Designing a nanobody against the Dictyostelium PH domain-containing protein DDB_G0287875

This site asks a binder to hold on to a surface made largely of long, flexible, charged side chains. A stretch rich in arginine and lysine bends around a proline, near strands that offer exposed backbone and a few aromatic and aliphatic groups. Charged groups are comfortable in water, so a binder that covers them has to replace the interactions it takes away.

The target is DDB_G0287875 from Dictyostelium discoideum, possibly just one domain of it: SKGKSGWLLRKRPGRYDKLYSVSKADKYLRLYENEDTDNDPLYELSLENSIIELKQDLHLQLTLGNSERYIFTHESESEIVSWAQELQATMN

The starting binder is a nanobody of 119 residues: AVQLQASGGGFVQPGGSLRLSCAASGFTFKSYEMGWFRQAPGKEREFVSTISSSGSDIDYADSVKGRFTISRDNSKNTVYLQMNSLRAEDTATYYCARWDYRGDAFDIWGQGTQVTVSS

In silico complex, binder last:
């Protein structure tokens, strides 16, 4: 696949923030407030030199090339697995 | 060894300012969200502020909003708390801590630094 879009839950102290997430062939993961991707994303995360790890608790840990870290999950196991696969494929 | 060392506390009059620092060692500081907490004698430890690994996402307790500013310098492995317009009720031992997403808890704590606001 050359991209994926969908909701992810970002883990923060004491909460999850729901973000509409878009991955494209340009090797960025963009995180939006909602599905209206014509607006600017809240975050643009470069996947260059990043490390993507799907942990045993089904949290996806994304460590960027500058060592900043983001933690994601999803209510569906198959969905978070699919996101891990997509992001890894985008980096390859 | 993983360590957090808080410093910068002291005695200050109401309305004054202090800047706290928390130096981290023994772990990849810039990958972790960090927080400040405080505890006054006879009270439970309370949340003050958190800052994400990039510094882009910040939370404050309502009691300190507009007066305190958390920041971080990832090149120096240090998190800061700028405290302005200090009040007697801000008197406490201030602690910095590292957040661990597993368990949603702060797992490493500094020794603390005392802030005393008094006339």
């Amino acid at each position: 696949s050359k991209g994926k879009s969908g909701w992810l839950l970002r883990k923060r102290p004491g909460r999850y923030d729901k973000l509409y997430s878009v991955s494209k062939a340009d090797k960025y993961l963009r995180l939006y407030e909602n599905e209206d991707t014509d607006n600017d994303p809240l975050y643009e995360l470069s996947l260059e030199n990043s490390i993507i790890e799907l942990k045993q608790d089904l949290h996806l840990q994304l460590t960027l090339g500058n060592s900043e870290r983001y933690i994601f999950t999803h209510e569906s196991e198959s969905e978070i697995v699919s996101w891990a696969q997509e992001l890894q494929a985008t980096m390859n | 060894a993983v360590q957090l060392q808080a410093s910068g506390g002291g005695f200050v009059q109401p309305g004054g300012s202090l800047r706290l620092s928390c130096a981290a060692s023994g772990f990849t500081f810039k990958s972790y969200e960090m927080g400040w907490f405080r505890q006054a004698p006879g009270k439970e430890r309370e949340f003050v502020s958190t800052i994400s690994s990039s510094g882009s996402d910040i939370d404050y307790a309502d009691s300190v909003k507009g007066r305190f500013t958390i920041s971080r310098d990832n090149s120096k492995n240090t998190v800061y708390l700028q405290m302005n317009s200090l009040r007697a009720e801000d008197t406490a031992t201030y602690y910095c801590a590292r957040w661990d997403y597993r368990g949603d808890a702060f797992d490493i704590w500094g020794q603390g630094t005392q802030v005393t606001v008094s006339s």

Residues are numbered sequentially along each chain, without an antibody numbering scheme. Every structure and every effect on binding here is computed, and none has been measured.

In the starting model, the nanobody's E33, D57, D59 and D104 form salt bridges with the target's basic stretch of R10, K11, R12 and R15, while its T50, W99 and F106 surround target P13. Binder K30, S31, S53 and S54 lie along target residues 66 to 69, and Y101 in CDR3 rests against target H59 and I71. Each design is compared with its parent, the best design so far.

The first design combines K30S, E33Y and S56R, and is predicted to bind slightly more weakly. In CDR1, serine only grazes target N66 and S67, where the lysine lay against them, and Y33 offers target R12 a hydrogen bond in place of a salt bridge. In CDR2, R56 reaches target Y43 and the backbone of L42. Those additions may not quite repay the losses, and the starting sequence remains the parent.

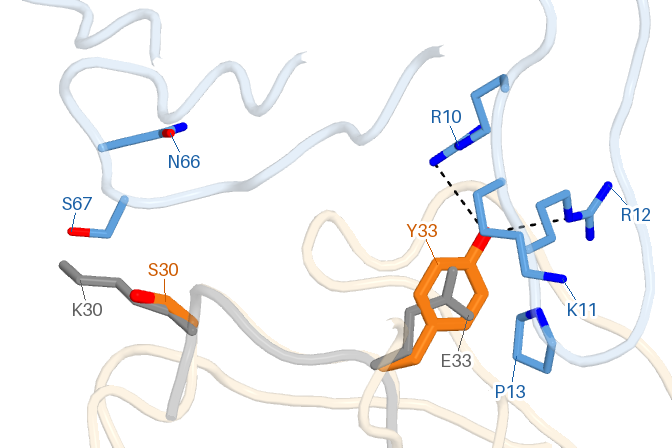
E33Y and K30S near target R10 to P13, N66 and S67, with old side chains in gray, new ones in orange and target residues in blue. Throughout, dashed lines are the polar contacts of just the one model drawn; the description keeps to bonds found in a majority of the models.

With K30R, S31D and T50S, there is a large predicted loss. R30 hydrogen-bonds to target S67 and D31 pairs with target R69, but the hydrogen bonds from binder S31 and S53 to the backbone of those residues disappear. S50 also lacks the threonine's contact with target P13. An exposed salt bridge may be poor compensation for a close fit to the backbone, though the substitutions cannot be judged separately.

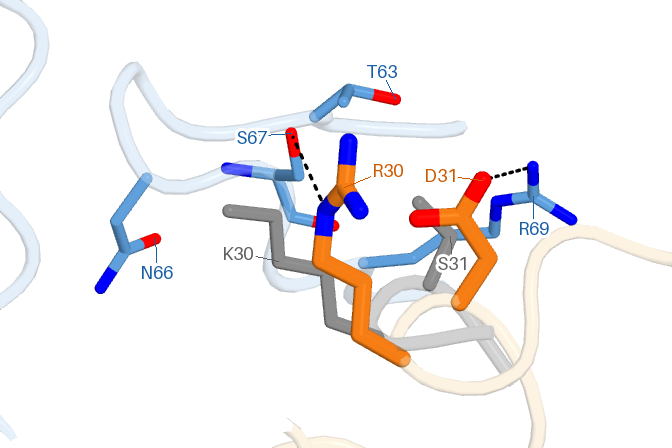
K30R and S31D beside target N66, S67 and R69.

K30S, S56R and A105Y together are predicted to strengthen binding. S30 again brushes the target around S67, and R56 lies against target Y43, which the serine hardly reached. Position 105 makes no lasting contact as either residue. Unlike the first design, this one keeps the salt bridge from E33 to target R12, which may help, but an indirect effect of Y105 is also possible. It becomes the parent.

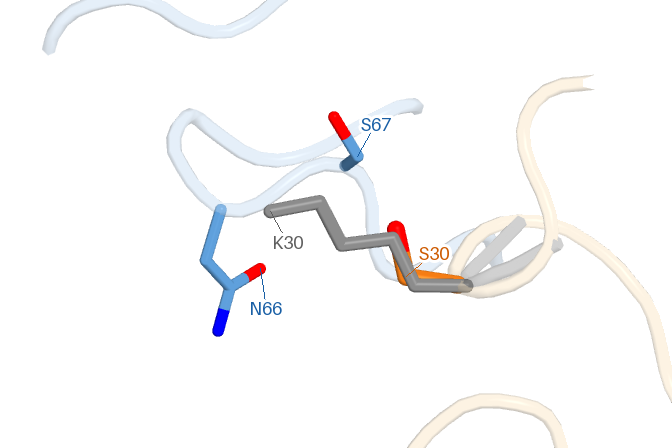
K30S beside target N66 and S67.

The next design carries E33Y, S52D, W99Y, Y101W and the reversion Y105A, and is predicted to bind slightly more tightly. D52 turns a marginal position into a salt bridge with target R10 and a hydrogen bond with target Y43. Binder D57 switches from R10 to R12, perhaps covering for the charge removed at position 33. Y99 stays on target R12 and P13 but gives up K11. W101 keeps target H59 and I71 and hydrogen-bonds to Q61, where the tyrosine bonded to the target's own D57. No single substitution can take the credit, and all are carried forward.

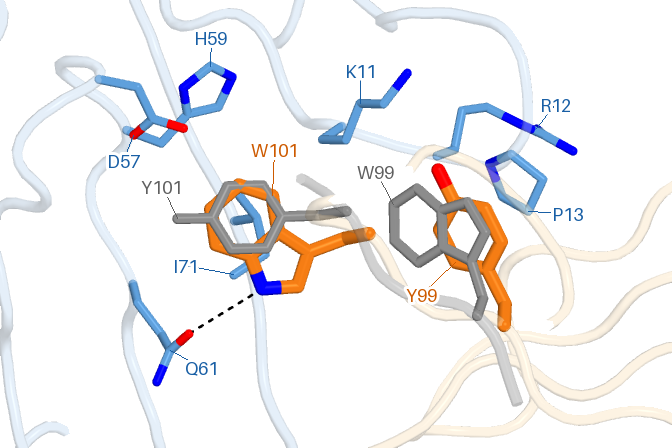
Y101W and W99Y among target K11, R12, P13, D57, H59, Q61 and I71.

S30N, D57V, Y99F and D104L are predicted to impair binding severely. The nanobody can no longer be placed reliably, so only the old contacts are informative. Binder D57 paired with target R12, and D104 held both the side chain of target K11 and the backbone of G14. Hydrophobic replacements can do neither job, a plausible cause of the loss.

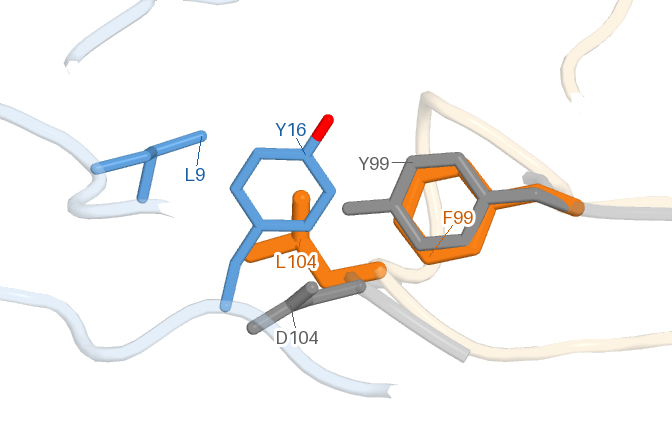
D104L and Y99F, with the parent laid onto the new pose and target L9 and Y16 drawn.

A design with Y32E, D52E and Y99W is predicted to bind far more weakly. E32 forms a salt bridge with target R69 where the tyrosine leaned on it, E52 retains target R10 and Y43, and W99 regains target K11. These reasonable-looking contacts do not explain the result, and the parent stands.

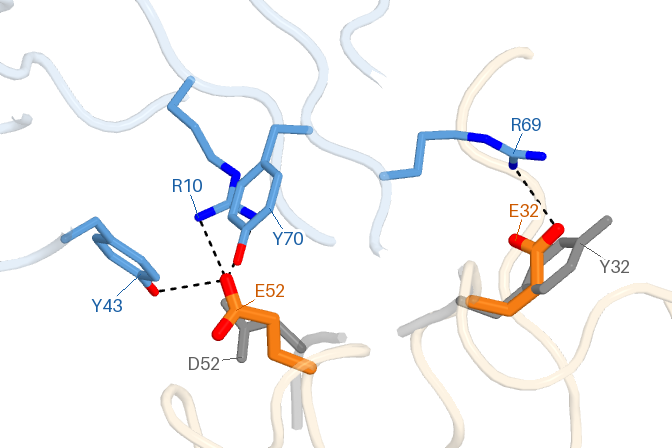
D52E and Y32E with target R10, Y43, R69 and Y70.

Pairing Y33E with D57E leaves predicted binding about the same. E33 recovers its salt bridge to target R12. E57 keeps its own bridge to R12 and reaches target Y43, but still sits near the like charge of target D17. Elsewhere, binder R56 gains target E68 and Y70, while Y32 slips off R69. Another acid may add little here with R12 already paired. Neither substitution is kept.

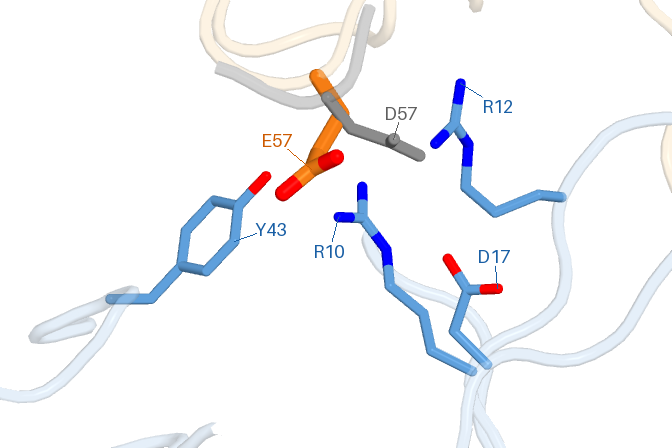
D57E among target R10, R12, D17 and Y43.

Y33Q, I58T and G103N make no appreciable difference to predicted binding. Glutamine exchanges the tyrosine's packing against target R12 and P13 for hydrogen bonds to R12 and the backbone of K11, apparently an even trade. T58 only skims R12, and position 103 has no steady partner before or after. The parent is unchanged.

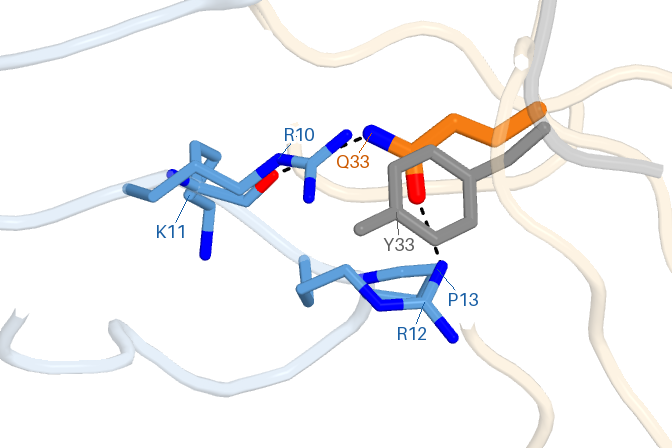
Y33Q beside target R10, K11, R12 and P13.

Y33Q, T50D, D100E and G103D give a slight predicted gain. Q33 makes the same hydrogen bonds as in the previous design, and D50 forms a salt bridge with target R12, which the threonine scarcely touched. That bridge is the most visible explanation. However, E100 and D103 could contribute without any steady contact, the latter by adding negative charge opposite a basic surface. This design becomes the parent.

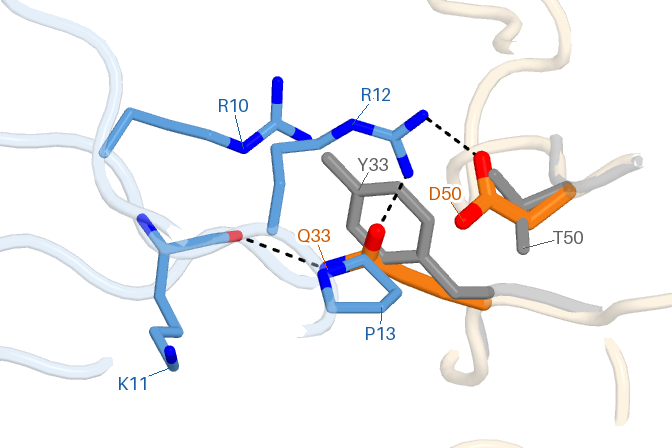
Y33Q and T50D beside target R10, K11, R12 and P13.

Combining Y32W, R98K and E100D is predicted to diminish binding greatly, and no dependable binding geometry emerges. In the parent, Y32 only grazes target R69, and neither R98 nor E100 holds the target. Lost contacts therefore say little, and the cause may lie in the shape of the nanobody's own loops.

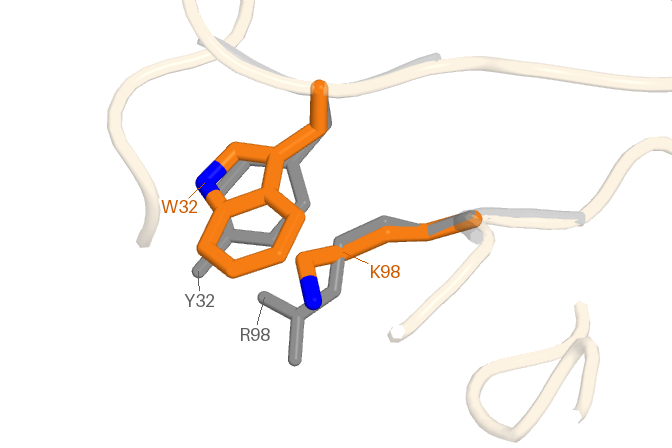
Y32W and R98K, with the parent laid onto the new pose and no target residue near enough to draw.

With Q33L and E100D, predicted binding is essentially unchanged. Leucine gives up the glutamine's hydrogen bonds to target K11 and R12 and settles against P13, so nonpolar packing seems able to stand in for them. Position 100 still has no steady partner. The parent is retained.

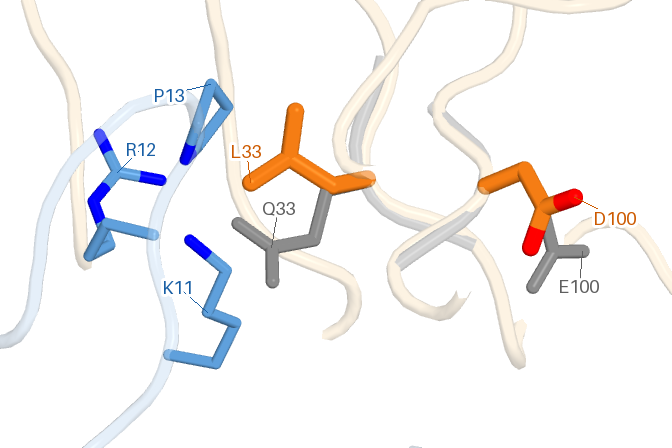
Q33L and E100D, with target K11, R12 and P13.

R98K and E100D on their own are predicted to weaken binding sharply, again leaving the nanobody without a reliable placement. Since E100D is tolerated alongside Q33L, suspicion falls on R98K. Arginine at the base of CDR3 often supports the loop through hydrogen bonds that lysine cannot fully reproduce. That would account for both designs containing K98, although it remains an inference.

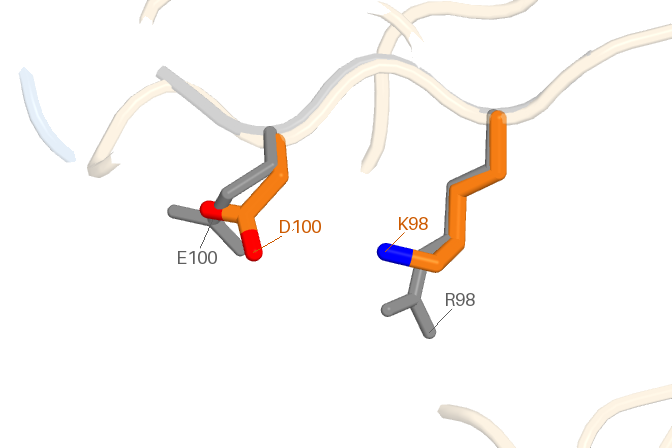
R98K and E100D, with the parent laid onto the new pose and no target residue within drawing range.

Q33W, E100D and R102K bring a large predicted loss. W33 lies on target R12 and P13 without the glutamine's hydrogen bonds. K102 brushes target Q61, whereas R102 sat near the like charge of target K55. Meanwhile binder S31 loses its backbone-to-backbone bond with target S67 and its contact with R69. Position 33 accepts residues as large as tyrosine, but tryptophan may be bulky enough to shift CDR1. A cost from R102K cannot be excluded.

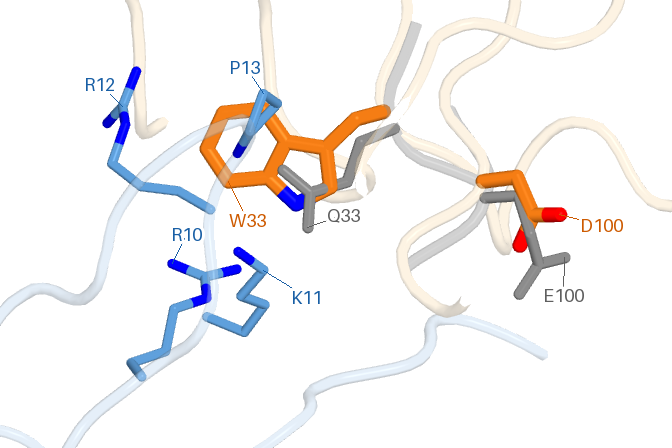
Q33W and E100D, with target R10, K11, R12 and P13.

The design with S30N and S31W is predicted to bind much more weakly, and its position on the target is uncertain. In the parent these serines fit closely against target S67, with S31 bonded to its backbone, so there is probably little room for an indole. S30N may share the blame, since it appears only in designs with large predicted losses.

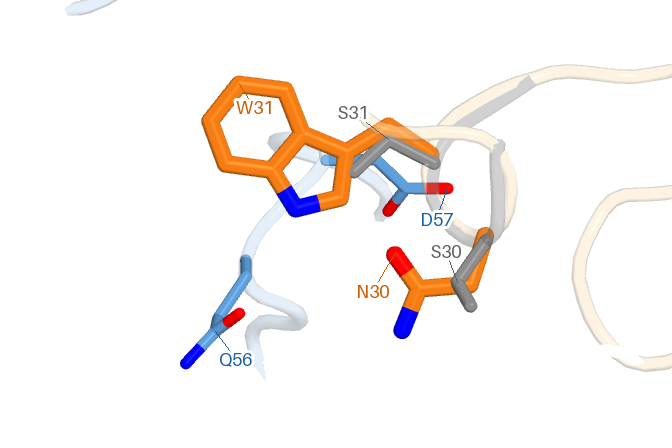
S31W and S30N, with the parent laid onto the new pose and target Q56 and D57 drawn.

The best design overall is thus the one that introduced Y33Q, T50D, D100E and G103D. It differs from the start by K30S, E33Q, T50D, S52D, S56R, W99Y, D100E, Y101W and G103D, and is predicted to bind far more tightly, with a confidently modelled interface.

Its sequence is: AVQLQASGGGFVQPGGSLRLSCAASGFTFSSYQMGWFRQAPGKEREFVSDIDSSGRDIDYADSVKGRFTISRDNSKNTVYLQMNSLRAEDTATYYCARYEWRDDAFDIWGQGTQVTVSS

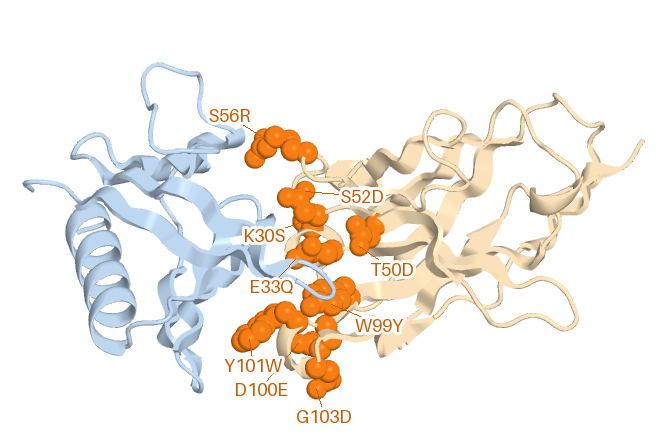
The whole final complex, with the target in pale blue, the binder in pale orange and side chains that differ from the start as orange spheres.

Against this target, the predictions favor well-placed acids around the basic stretch: binder D50, D52, D57 and D59 for target R10, R12 and R15, and D104 for target K11 and the G14 backbone. They favor aromatic rings at binder positions 99 and 106 against target P13, and at 101 against H59 and I71. Small serines at binder 30, 31 and 53 suit the target's S67 to R69 strand, while R56 reaches target Y43, E68 and Y70. Binder position 33 is permissive, accepting glutamine, glutamate, tyrosine or leucine in suitable company.

The warnings come from combined substitutions, so they are less certain. The predictions argue against tryptophan at binder 31 or 33, hydrophobic replacements for the acids at 57 and 104, and lysine in place of R98. Nor do they reward every salt bridge: both designs that set an acid against target R69 are predicted to bind far more weakly.